# Nanobody changes against a Paenibacillus STAS/SEC14 domain-containing protein

The target was a STAS/SEC14 domain-containing protein from Paenibacillus.

Target sequence: MIAETKMYPEFNTIFISLHGFAELAETVKEVEIFEASMPTLPIHEMSLIIDCNDMAPFKPEILPVLERCYVLYNGFKHAVLVNPKKVVAKSQLQRVAPSAGFKGHFVDTVEEAWAIVKS

Starting nanobody, numbered sequentially along the chain: QLQLVESGGGLVQAGGSLRLSCTASGFADVMGWFRQGPGKEREFVASIFWNGGGTNYADSVKGRFTISRDNAKNTLYLQMNSLKSEDTAVYYCAALLLNTSSGSSFFGIRLYWGKGTRVTVSS

All structures and outcomes here were computed rather than measured, and real binding may differ.

## S101L and G103M

The first candidate enlarged two residues in the binder's CDR3, its long third binding loop. Ser101 had only grazed the target's Ala3 and Glu4, and Gly103 its Met1 and Ile2. The modelled interaction got weaker, and the starting design remained the incumbent.

Leu101 now lay against target Glu4 and Met103 against Ile2, while binder Arg110 lost its salt bridge to target Glu30. The extra bulk may have strained the loop, though neither change was tested alone.

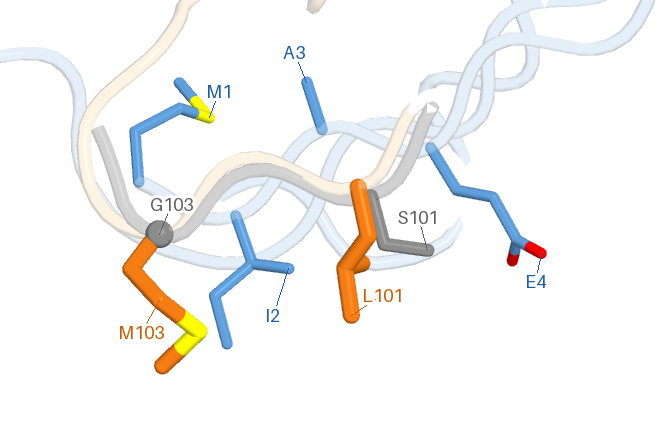
S101L and G103M beside target Met1 through Glu4, with old side chains in gray, new ones in orange and target residues in blue. The close-ups each come from a single predicted structure, whose polar contacts are dashed; only those that persist from model to model count as bonds in the text.

## L96A and L111Q

Binder Leu96, which touched target Ser37 and Leu41, was shortened, and Leu111, which rested on Ala36 in a target helix, was made polar. The predicted loss was large.

No reliable pose emerged. Removing hydrophobic surface from both ends of CDR3 plausibly undermined its seat on the helix.

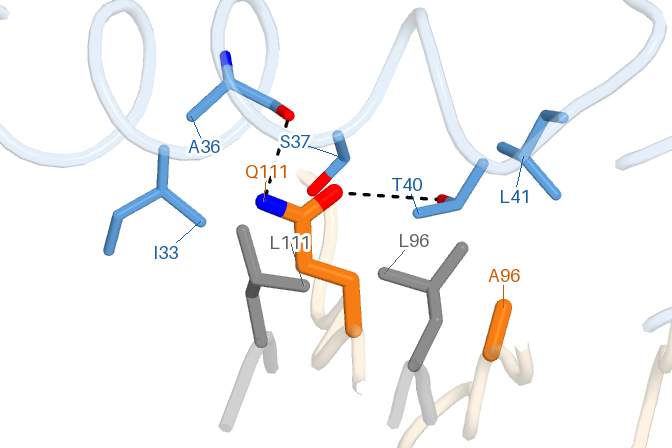
L96A and L111Q near target Ala36, Ser37 and Leu41.

## L96F and F106D

This candidate put a ring in place of binder Leu96, beside target Ser37 and Leu41. It also put a charge in place of Phe106, which contacted target Met1, Leu18, Thr27 and Glu30. The modelled interaction became much weaker.

The binder could not be placed with confidence. Aspartate may have been repelled by target Glu30, or the new ring may have been too bulky.

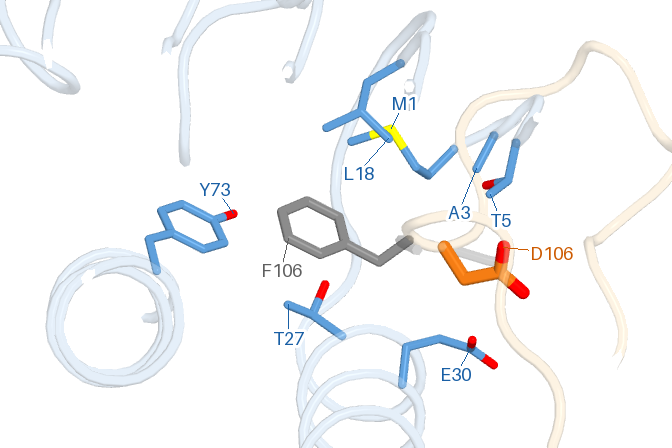
F106D laid onto the incumbent's pose, near target Met1, Leu18, Thr27 and Glu30.

## G108R and L111T

Binder Gly108, in faint contact with target Ala3, Thr5 and Glu30, became arginine, while Leu111, against target Ala36, became threonine. The pair brought a large predicted loss.

The complex was too uncertain to show contacts. Arginine may not have fitted between the target's strand and helix, and threonine offered less hydrophobic reach than leucine.

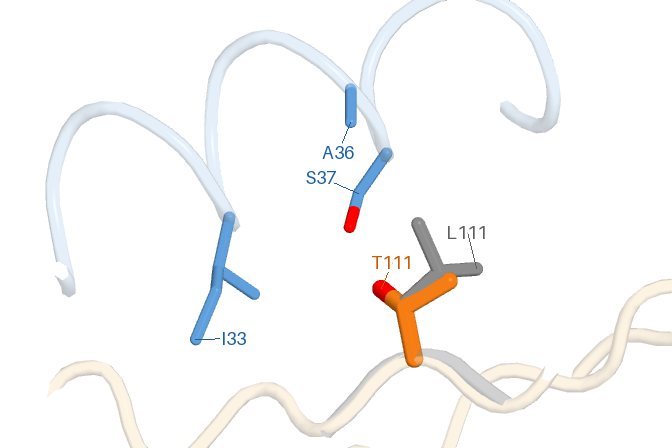
L111T overlaid on the incumbent's pose, with target Ile33, Ala36 and Ser37.

## L111Y

Binder Leu111, the partner of target Ala36, was next changed alone, to tyrosine. The modelled interaction weakened sharply.

There was no dependable pose, but one change at this position had been enough to do the damage. A long, rigid ring probably suited the helix surface less well than leucine did.

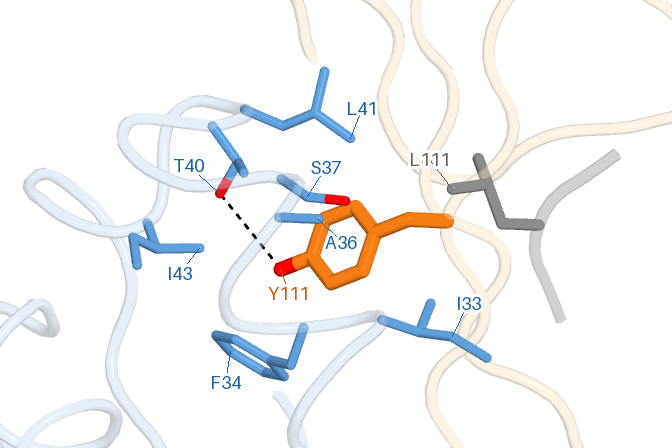
L111Y near target Ile33, Ala36, Ser37 and Thr40.

## G108A

A methyl group was added at binder Gly108, which had only brushed target Ala3, Thr5 and Glu30. The modelled interaction got stronger, and this candidate became the incumbent.

Ala108 nestled against Ala3 and Glu4 of the target's first strand, and its backbone hydrogen-bonded to Thr5. Binder Ser101 gained contact with target Glu4, and binder Leu111 with target Ser37. Alanine probably filled a small gap and steadied the loop. Binder Arg110 lost its salt bridge to target Glu30, which suggested that the bridge was dispensable.

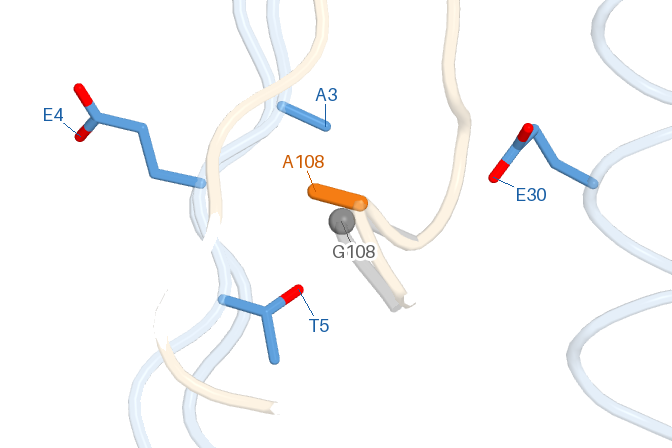
G108A with target Ala3, Glu4, Thr5 and Glu30.

## N56I and A108G

Binder Asn56, at the edge of CDR2 and now hydrogen-bonded to the backbone of target Pro39, became isoleucine. Ala108, lying along target Ala3 to Thr5, returned to glycine. A large predicted loss followed.

Ile56 touched target Pro42, but its side chain could not form the hydrogen bond. Gly108 made only faint contact, and binder Ser101 left target Glu4. Undoing G108A likely explained part of the loss, and N56I may have added to it.

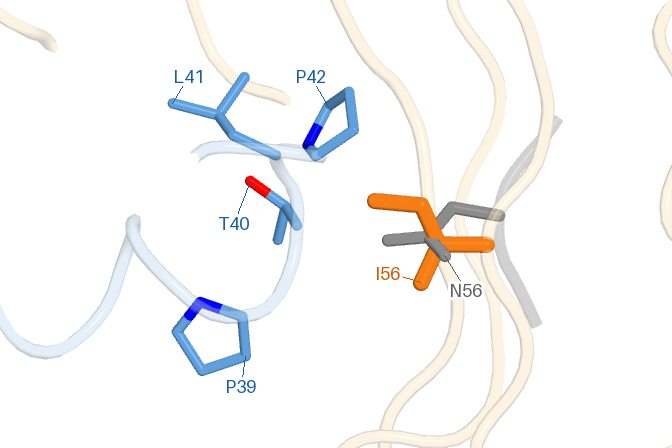
N56I beside target Pro39, Thr40, Leu41 and Pro42.

## L98Y and T100L

Two binder residues along the target's first strand were enlarged. Leu98 paired backbone to backbone with target Lys6 and touched Met7, while Thr100 paired with target Thr5. The modelled interaction was far weaker.

The prediction settled on no trustworthy arrangement. Strand pairing requires backbones to approach closely, and either larger side chain could have prevented that.

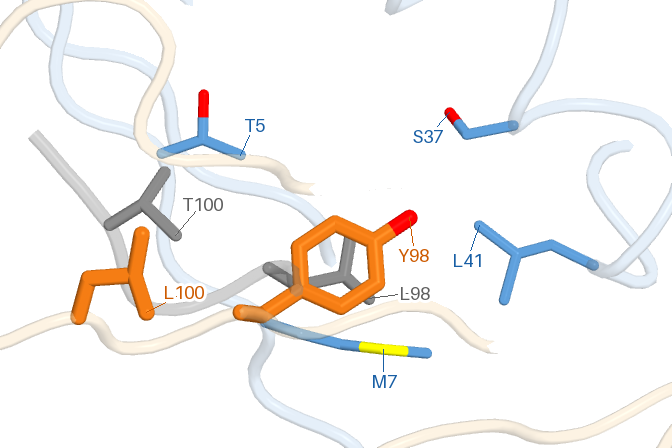
L98Y and T100L with target Thr5, Met7, Ser37 and Leu41.

## L98I and S105T

Isoleucine replaced binder Leu98, next to target Lys6 and Met7. Threonine replaced binder Ser105, which lay against target Glu30 and hydrogen-bonded to it. The result was a predicted loss.

Ile98 contacted target Met7 and Ile14 but lacked the backbone bond to Lys6. Thr105 kept its hold on target Glu30 and added a backbone bond to Met1. These contacts did not clearly explain the loss. Both new side chains branch close to the backbone, which may have restricted the loop's shape.

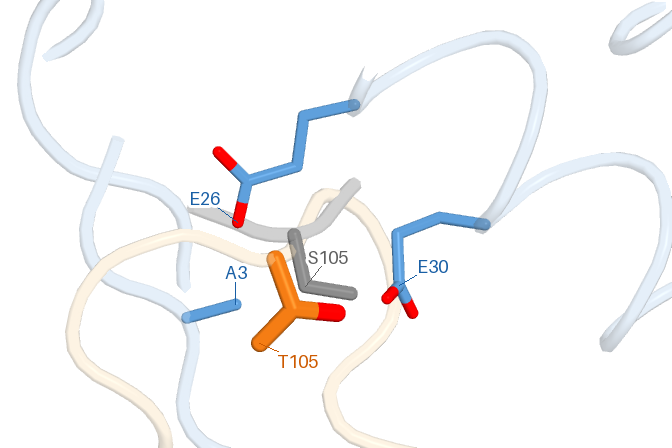
S105T near target Ala3, Glu26 and Glu30.

## N99D and L111F

Binder Asn99, hydrogen-bonded to the backbone of target Met7, became aspartate, and Leu111, on target Ala36 and Ser37, became phenylalanine. Together they made the modelled interaction much weaker.

The binder's placement was unresolved. Aspartate lacks the hydrogen-bond donor of asparagine, and phenylalanine may have fitted position 111 as poorly as tyrosine had.

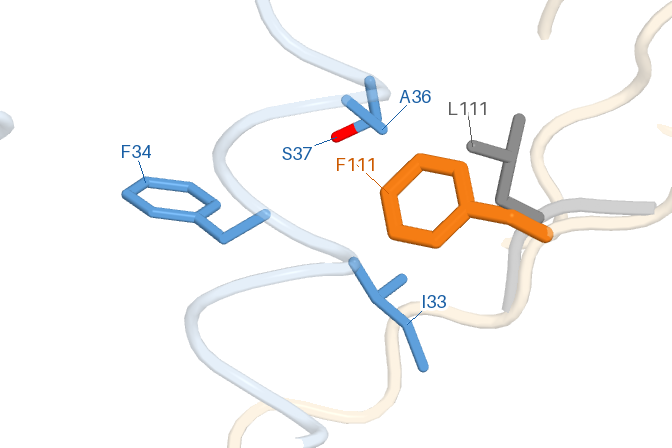
L111F superimposed on the incumbent's pose, with target Ile33, Phe34, Ala36 and Ser37.

## G52S and F107Y

Gly52, in the binder's CDR2, had no lasting target contact and became serine. Binder Phe107, which sat among target Ile16, Glu30, Val31, Phe34 and Tyr73 and bonded through its backbone to Thr5, became tyrosine. This gave a predicted gain, and both changes passed into the incumbent.

Tyr107 kept those contacts and added a hydrogen bond to target Tyr73, while Ser52 stayed clear of the target. Binder Asn56 traded its bond to target Pro39 for contact with Pro42, and binder Leu111 left target Ser37. The tyrosine hydroxyl seemed the likelier source of the gain, but this pair could not establish that.

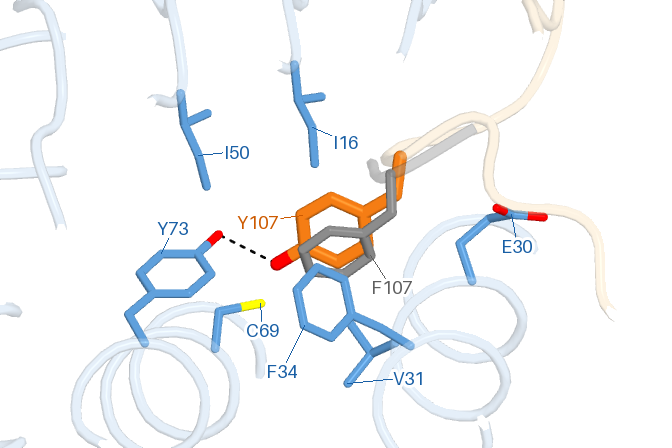
F107Y among target Ile16, Glu30, Val31, Phe34 and Tyr73.

## Y107F

With Ser52 retained, binder Tyr107 gave up the hydroxyl that bonded to target Tyr73. The modelled interaction got weaker, so tyrosine stayed.

Phe107 occupied the same pocket and also touched target Cys69, but the hydrogen bonds to Tyr73 and Thr5 were absent. Binder Phe106 also lost contact with target Met1. This reversal isolated a benefit of the hydroxyl, perhaps in giving the ring a polar anchor.

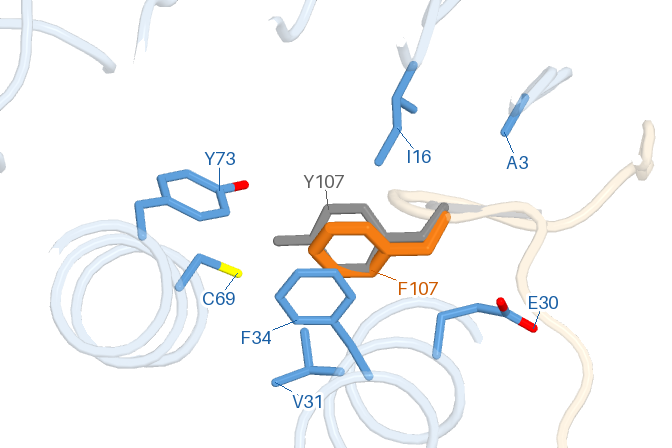
Y107F with target Ile16, Phe34, Cys69 and Tyr73.

## L98M

Methionine replaced binder Leu98, which paired with the backbone of target Lys6 and touched Met7 and Leu41. The modelled interaction was essentially unchanged, and the incumbent stood.

Met98 contacted target Met7, Ile14 and Leu41 without the Lys6 bond, and binder Val30 reached target Leu41. A flexible hydrophobic chain apparently served as well as leucine, so the missing bond alone was unlikely to explain the loss with L98I and S105T.

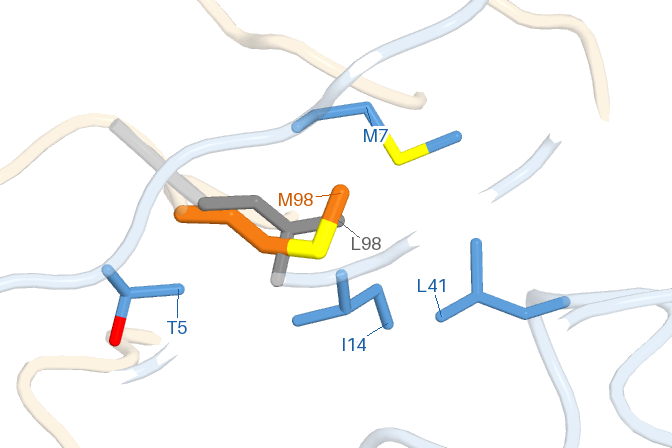
L98M near target Thr5, Met7, Ile14 and Leu41.

## N56M

Binder Asn56, by now resting on target Pro42, became methionine. There was no clear predicted gain or loss, and asparagine was kept.

Met56 touched both Leu41 and Pro42 in the target's loop. The added contact may have been too peripheral to matter.

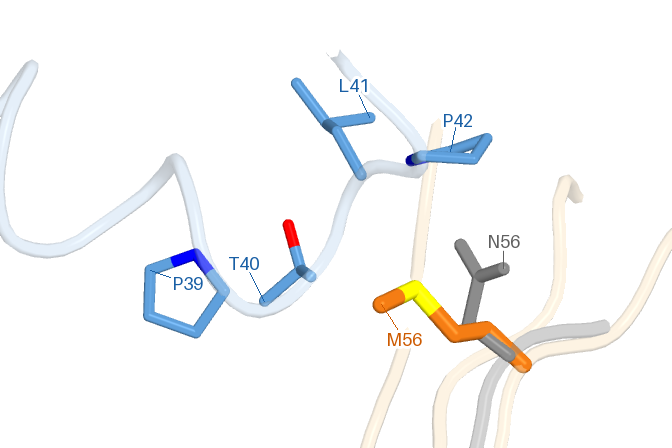
N56M alongside target Pro39 through Pro42.

## N99W

Tryptophan took the place of binder Asn99, which hydrogen-bonded to the backbone of target Met7. The candidate showed a large predicted loss.

Trp99 only skimmed target Thr5, and binder Ser102 lost its backbone pairing with target Ala3. The small amide had probably helped align the loop with the strand in a way the bulky ring could not.

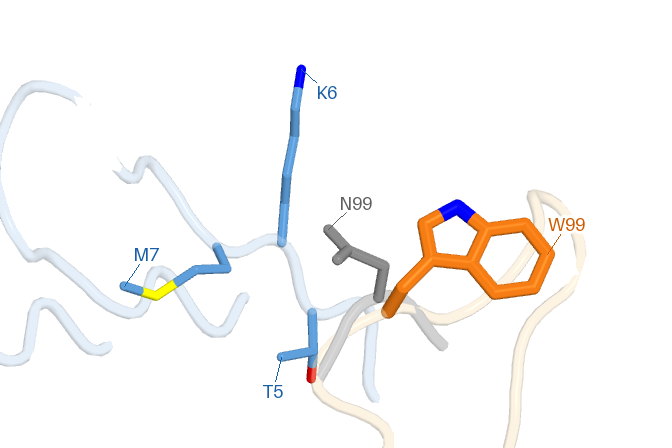
N99W beside target Thr5, Lys6 and Met7.

## Y107A

Binder Tyr107, seated among target Ile16, Glu30, Val31 and Phe34 and bonded to Thr5 and Tyr73, was cut back to alanine. The modelled interaction weakened.

Ala107 retained only a glancing contact with target Glu30. A methyl group was presumably too small to replace the ring's packing.

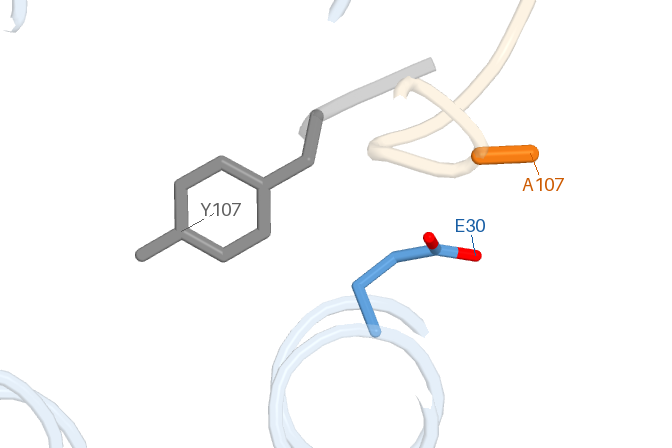
Y107A near target Glu30, with the earlier binder laid onto the new pose.

## I109L

Binder Ile109, against Ile33 and Phe34 of the target helix, was exchanged for its isomer leucine. The modelled interaction grew stronger, and the change was kept.

Leu109 held only the contact with target Phe34, so its own contacts did not explain the gain. Its neighbors, however, sat differently. Binder Tyr107 now lay along target Glu26, Lys29, Glu30 and Ile33, without the Tyr73 bond. Binder Ala108 touched target Ile16 and bonded through its backbone to Thr5 and Glu30. Moving the side-chain branch outward may have let the loop settle in a new way.

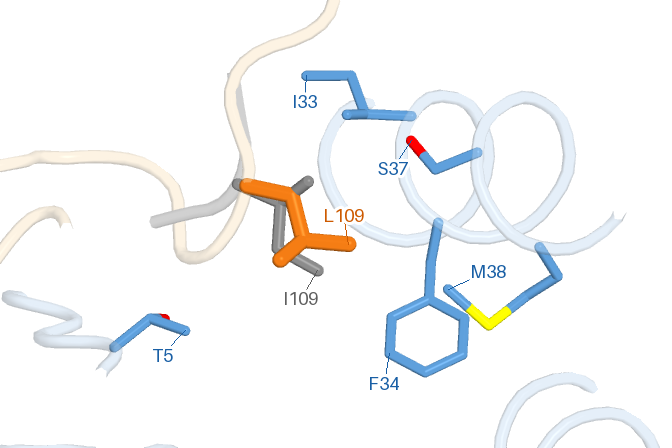
I109L with target Ile33, Phe34, Ser37 and Met38.

## The design carrying G52S, F107Y, G108A and I109L

The I109L candidate was the best overall, with a large predicted gain over the start and a confidently modelled interface.

Final sequence: QLQLVESGGGLVQAGGSLRLSCTASGFADVMGWFRQGPGKEREFVASIFWNSGGTNYADSVKGRFTISRDNAKNTLYLQMNSLKSEDTAVYYCAALLLNTSSGSSFYALRLYWGKGTRVTVSS

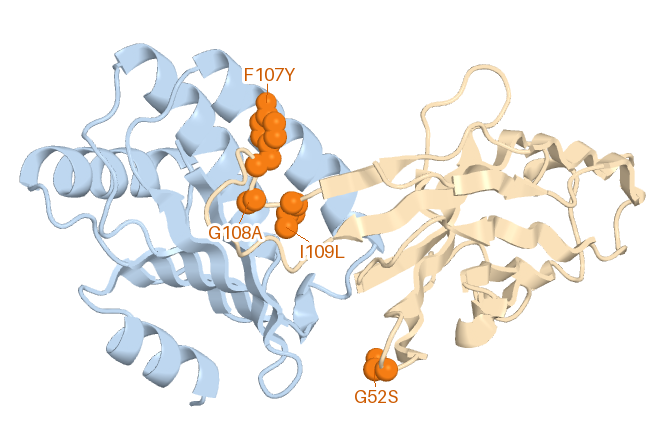
The whole final complex, with the target in pale blue, the binder in pale orange and the changed side chains as orange spheres.

## What the predictions favored

The predictions favored a CDR3 that followed the target's first strand while covering the neighboring helix. In the final model, binder Ser105, Thr100 and Asn99 hydrogen-bonded to the backbone of target Ala3, Thr5 and Met7, respectively. Asparagine was preferred at 99, and leucine or methionine suited 98.

On the helix side, the models favored tyrosine at binder position 107, alanine at 108 and leucine at 109 and 111. The tyrosine's placement varied, so its bond to target Tyr73 was not a firm requirement. Binder Leu96, changed only in pairs, covered target Ser37 and Leu41. The binder's Phe34, Phe44, Ser47 and Phe49, never varied, formed a mostly aromatic surface against target Pro39 through Pro42.

The clearest choices to avoid were tyrosine at 111, tryptophan at 99 and loss of the ring or hydroxyl at 107. New charges at 99, 106 and 108 accompanied large predicted losses, though always alongside another change. The predicted gains came from small adjustments, namely a methyl group, a hydroxyl and a shifted branch, and extra contact alone did not ensure a stronger modelled interaction.